# Editing a minibinder against a bacterial polymerase nucleotidyl transferase domain-containing protein

The surface that the binder covers is mostly one helical face of this bacterial protein, where hydrophobic side chains lie among charged ones, together with the loop and strand that follow. The 66-residue minibinder meets it with its first two helices. All structures and effects on binding described here are computed, not measured, and may be mistaken.

Target sequence: MNIKTVKEYEYYRKNWRDYSNRLKSEVLKVLPDAEVYVFGSVVRGNTHPTSDIDVLIVSREFKNIKKRIETHAQLRLLFLDIPFEFHLITPEKLPFYKKMAKGAIVRV

Starting binder sequence: MSERERRAVIDSGIKSAIEATDDSPSVLFEVVEVVAKIAGGLSDEERERLLKMLRPRRRLVRKRKQ

Predicted complex (target, then binder):
Amino acid sequence: MNIKTVKEYEYYRKNWRDYSNRLKSEVLKVLPDAEVYVFGSVVRGNTHPTSDIDVLIVSREFKNIKKRIETHAQLRLLFLDIPFEFHLITPEKLPFYKKMAKGAIVRV
Amino acid sequence: MSERERRAVIDSGIKSAIEATDDSPSVLFEVVEVVAKIAGGLSDEERERLLKMLRPRRRLVRKRKQ
């Protein structure tokens, strides 16, 4: 299982743009005003075999913890086997993530 | 829902709640009830584990990437 899992993770990482587009489509169905970003190693191109795809989902609705938990769970279930790491934030936290990413961040 | 899916939902709830800045008792109960609803119910052990993970969140993860 570990060898098969490593090959699956390589595929997802290599095709992160396609999977991120699918993620954005699902997000917009429930959060029409949301923005989706990908950041970190997949954007820099220096991933390791088990690296996650770091995604940032930005919506004012995430101030509500119930909405944040529901959304996180829904996305996790929709993309159970894809190695996304979800970061659900409100817009005022976006500048912090952009600064921490040091340019390795792309809007989907 | 499969066991893998249930675990993933519960872990997602824990992760989101740890990142929250509100530590009032009503928020803790709200988090547990939301996770339970999505997971299709929680066993007593699962509920206790979730509560245990959430109570120390006053020690903060506010410096983590959120």

At the start, binder helix 1 runs from target L80 and D81 past L77, R76, A73 and H72 to I69, while helix 2 covers target K66, I69, E70 and A73. Each design is made from the best one so far, called the template, and compared with it. Edits are always in the binder.

Design 1. A8K and I38R replace an alanine resting on target R76 and an isoleucine against target E70 and A73. The design scores below the template, and no reliable bound arrangement emerges. Lysine may be repelled by R76, or arginine may fit poorly over A73, but the two effects cannot be separated.

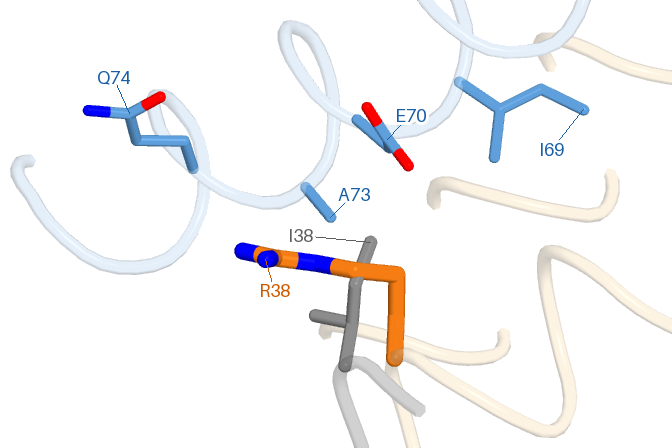
I38R near target I69, E70, A73 and Q74, with the old side chain gray, the new one orange and target residues blue. In every panel, a dashed line is a polar contact in that particular model; the text goes by what most predictions agree on, which may be fewer bonds.

Design 2. Q66Y changes the binder's last residue, which has no lasting contact with the target. The score is essentially unchanged, and the template stays. The tyrosine gains a backbone hydrogen bond to target R44, which seems to count for little at a probably mobile chain end.

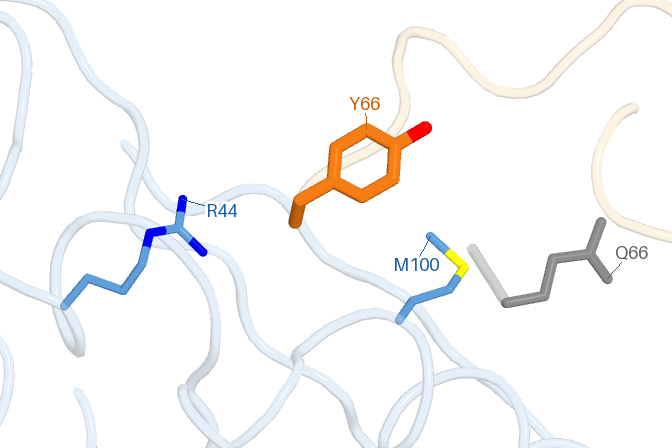
Q66Y near target R44 and M100, with the old binder laid onto the new pose.

Design 3. E19D shortens a helix 1 glutamate that only grazes target R68, and Q66E makes the free end of the binder more acidic. This pair scores level with the template and is not kept. Binder D19 just brushes target K93 and E66 finds no stable partner, consistent with both lying outside the main interface.

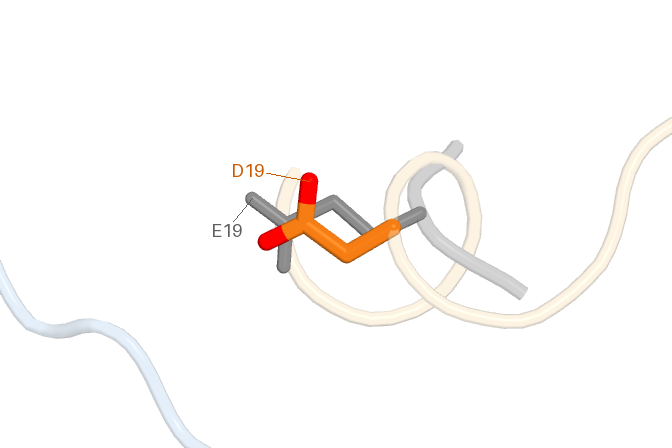
E19D, with no target residue close enough to be drawn.

Design 4. R4G removes an arginine that lies on target L80 and forms a salt bridge with target D81, while E5D shortens a glutamate lying on target L77. Together they are predicted to diminish binding, and the binder can no longer be placed with confidence. Both edits remove carbon that covered a leucine, and both residues are poorer helix formers, so either could be responsible.

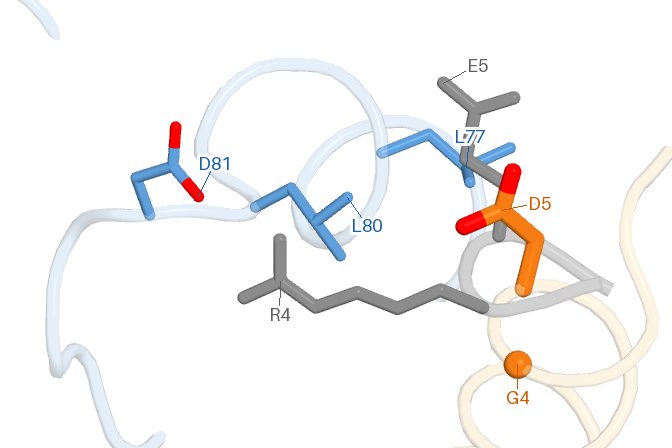
R4G and E5D near target L77, L80 and D81.

Design 5. R4K and E5D alter the same residues, which contact target L80, D81 and L77, this time retaining the positive charge at position 4. The design is inferior by the score, again with an uncertain placement. Keeping the charge is evidently not enough when both side chains are shortened.

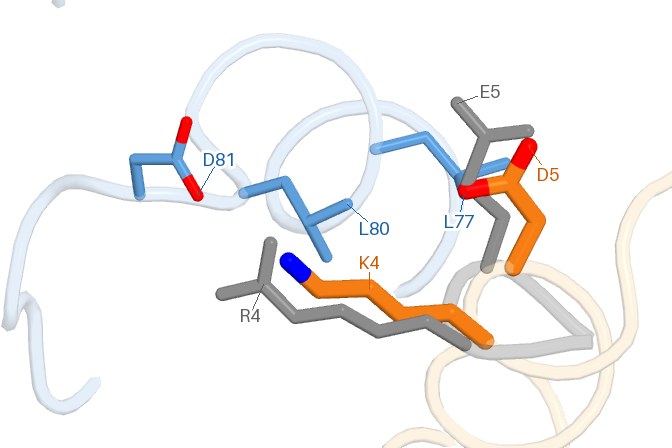
R4K and E5D near target L77, L80 and D81.

Design 6. A20G removes a methyl group that touches target I65 from the loop after helix 1. The edit is predicted to boost binding and enters the template. The glycine makes only a glancing contact with target K93, but binder E19 now lies against target H87 and hydrogen bonds to it and to target Y97. Glycine's backbone freedom may let the end of the helix settle differently.

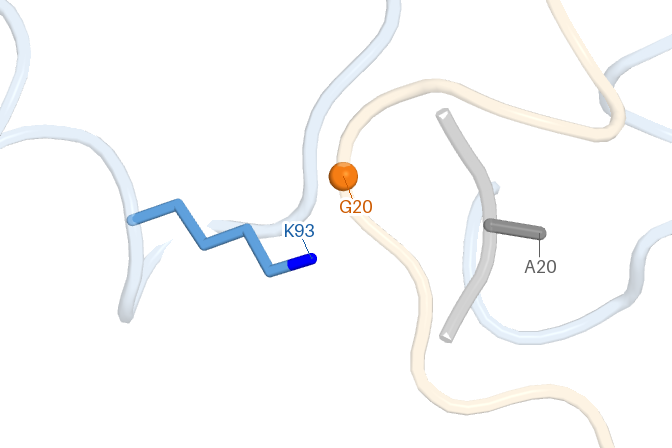
A20G near target K93, with the old binder laid onto the new pose.

Design 7. R4Y puts an aromatic ring in place of the arginine that contacts target L80 and D81. It scores below the template. The tyrosine touches target M1 and L80, and binder E5 also reaches L80, but the salt bridge disappears. The added packing apparently does not make up for what arginine supplies.

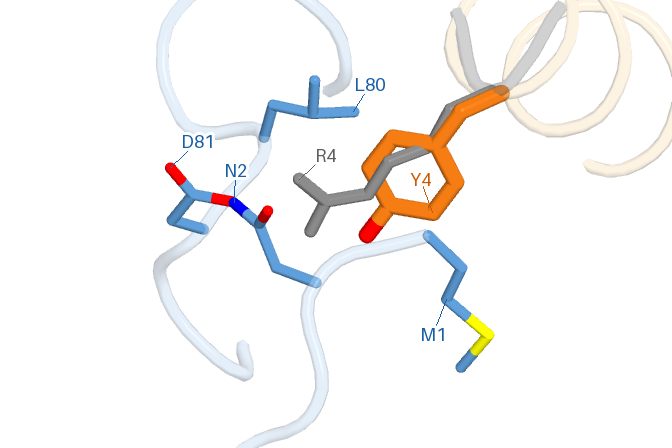
R4Y near target M1, N2, L80 and D81.

Design 8. R4H replaces the same arginine, and V34E puts an acid in place of a helix 2 valine lying on target K66 and I69. Binding is predicted to diminish. Histidine keeps the contact with L80 but not the bridge to D81, and glutamate touches both of the valine's partners without pairing its charge with K66. The lost bridge, a carboxylate beside hydrophobic I69, or both could account for this.

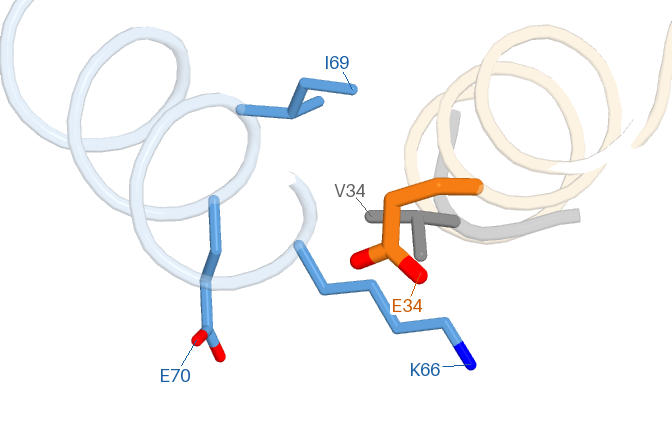
V34E near target K66, I69 and E70.

Design 9. S16Y enlarges a helix 1 serine that sits against target R68 and I69, with a hydrogen bond to target H72 and a backbone hydrogen bond to R68. The result is inferior by the score and yields no dependable model of the complex. A broad, rigid ring is probably hard to fit here while preserving the bond to H72.

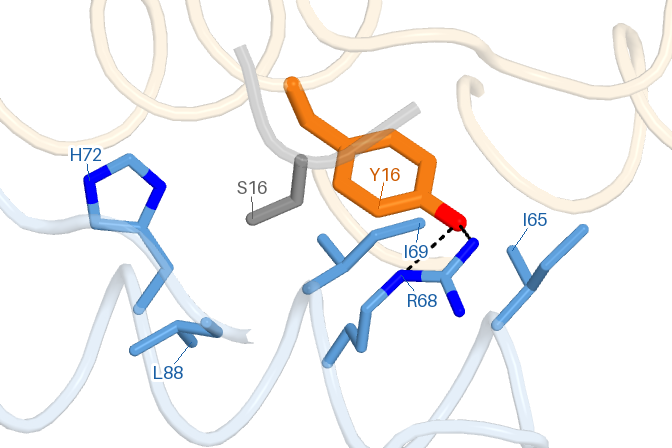
S16Y near target I65, R68, I69, H72 and L88.

Design 10. S12A removes the hydroxyl from a serine against target H72, and I38V trims an isoleucine now touching target I69, E70 and A73. The pair scores above the template, and both edits are carried forward. Binder A12 contacts target H72 and R76 and gains a backbone hydrogen bond to H72. Binder V38 keeps E70 and A73 while binder V35 takes up I69, although binder E19 loses its packing on target H87 and its bond to target Y97. Smaller, nonpolar side chains may let the helices seat more closely, but neither edit can be credited alone.

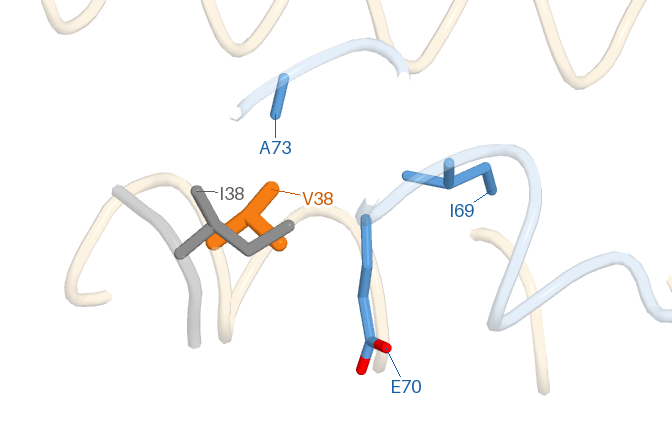
I38V near target I69, E70 and A73.

Design 11. S16E lengthens and charges the serine that meets target R68, I69 and H72, and V34I adds a carbon to the valine on target K66 and I69. This design is superior by the score and becomes the template. Binder E16 forms a salt bridge with R68, keeps the hydrogen bond to H72 and the contact with I69, and reaches target L88. Binder I34 retains the valine's partners. The backbone hydrogen bonds from binder positions 12 and 16 are lost, as is the contact of binder V31 with I69. A flexible acid plausibly suits this basic spot where tyrosine does not, though V34I may share in the gain.

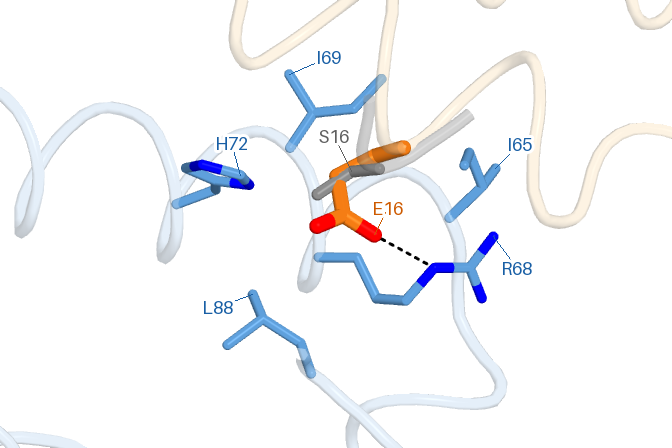
S16E near target I65, R68, I69, H72 and L88.

Design 12. R4K, now made alone, swaps the arginine on target L80 and D81 for lysine. The edit is predicted to diminish binding. Lysine preserves both the packing and the salt bridge, and binder V31 regains target I69, so the contacts do not explain the decline. Arginine's flat guanidinium group may simply pair better with aspartate.

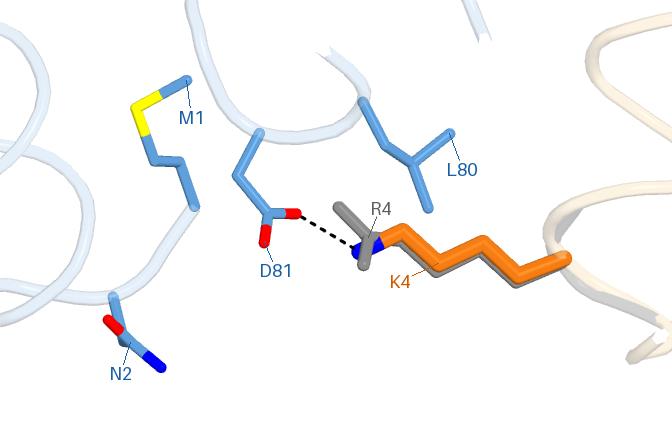
R4K near target M1, N2, L80 and D81.

Design 13. A12D introduces an acid at the alanine resting on target H72. It scores about even with the template, which is retained. The aspartate keeps H72 and forms a salt bridge with target R76, which binder A8 also touches, while binder K15 loses its packing on H72. That loss, or the cost of stripping water from the new charge, may cancel the bridge's benefit.

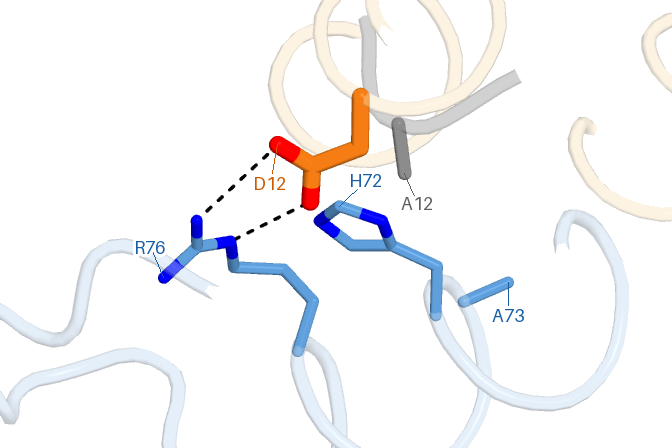
A12D near target H72, A73 and R76.

Design 14. E5S shortens and neutralizes the glutamate lying on target L77. The design falls below the template in score. Serine makes only marginal contact with target L77 and L80, suggesting that glutamate is useful here for the carbon stem with which it covers leucine.

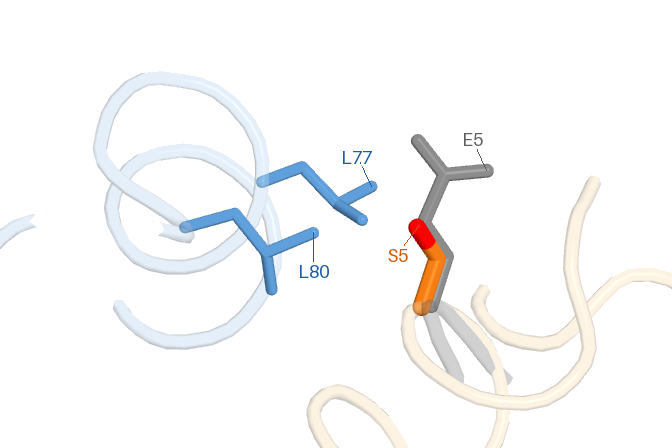
E5S near target L77 and L80.

Design 15. E5D and E16D each remove one methylene, from the glutamate on target L77 and from the one engaging target R68, I69, H72 and L88. The design scores far below the template. Binder D5 still touches L77, and binder D16 keeps the salt bridge and hydrogen bond but no longer reaches L88. Elsewhere, binder A12 gains target R76, binder K15 shifts from H72 to target E85, binder V35 leaves I69, and binder E19 comes near the like charge of E85. Shorter reach and aspartate's weaker helix preference may together unseat helix 1, with each edit's share unknown.

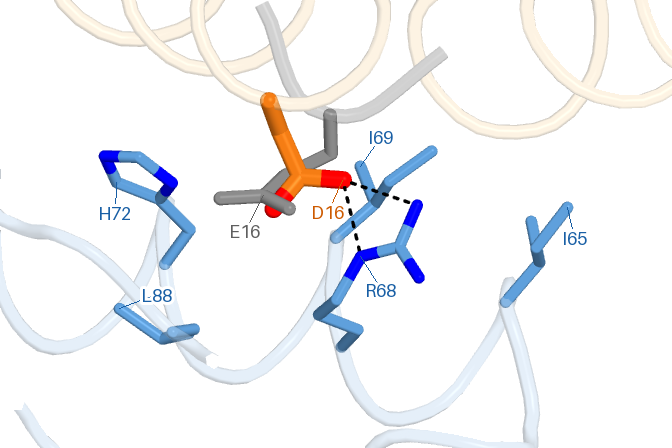
E16D near target I65, R68, I69, H72 and L88.

Design 16. D22Y replaces a loop aspartate that has no consistent target contact. It is superior by the score and is kept. The tyrosine only skims target I65, while binder A8 gains target R76 and binder K37 is no longer close to the like charge of target K66. With so little direct contact, the benefit may come from a small shift of the whole binder.

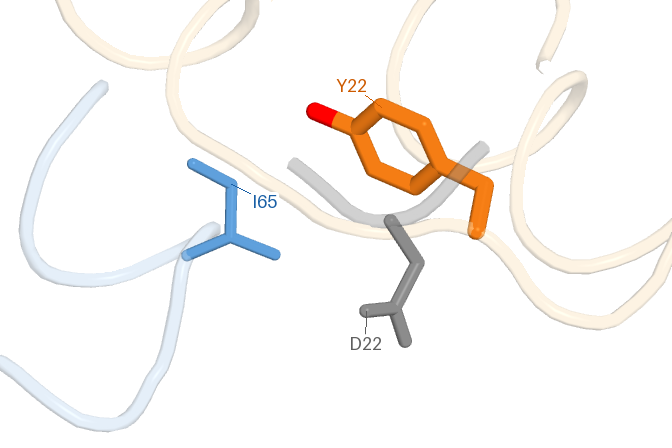
D22Y near target I65.

Design 16 is the best overall, carrying S12A, S16E, A20G, D22Y, V34I and I38V. It scores far above the starting binder, and its interface is predicted with confidence.

Final binder sequence: MSERERRAVIDAGIKEAIEGTYDSPSVLFEVVEIVAKVAGGLSDEERERLLKMLRPRRRLVRKRKQ

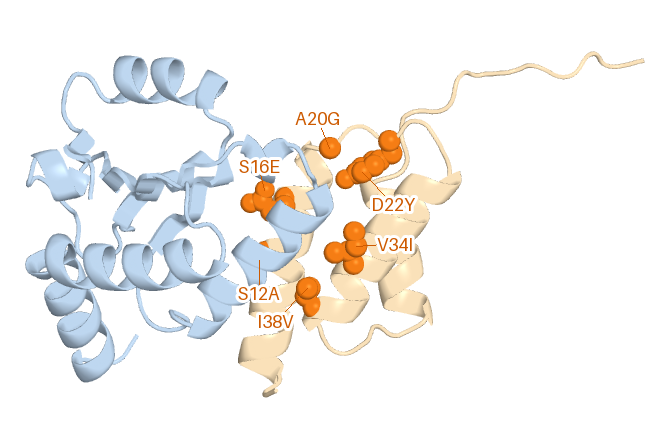
The final complex, with the target pale blue, the binder pale orange and the side chains that differ from the start as orange spheres.

Against this target, the predictions favor long, charged side chains at key points of binder helix 1. Position 4 prefers arginine, covering target L80 and pairing with D81, and position 5 prefers glutamate lying across target L77 and L80. At position 16, the best design uses glutamate to engage target R68, I69, H72 and L88. Between them, compact binder residues A8, V9 and A12 fit against target H72, A73, R76 and L77, while binder K15 rests on H72 and hydrogen bonds to the backbone of target F86. On helix 2, aliphatic V31, I34, V35 and V38 cover target I65, K66, I69, E70 and A73. The loop after helix 1 benefits from glycine at 20 and tyrosine at 22, probably indirectly.

The predictions disfavor lysine or tyrosine at binder position 4, serine at 5 and tyrosine at 16. Aspartate at 5 or 16, glycine or histidine at 4, and added charges at 8, 34 or 38 also appear only in lower-scoring designs, though always alongside another edit. An extra salt bridge at position 12 or changes at the binder's C-terminus bring no predicted gain.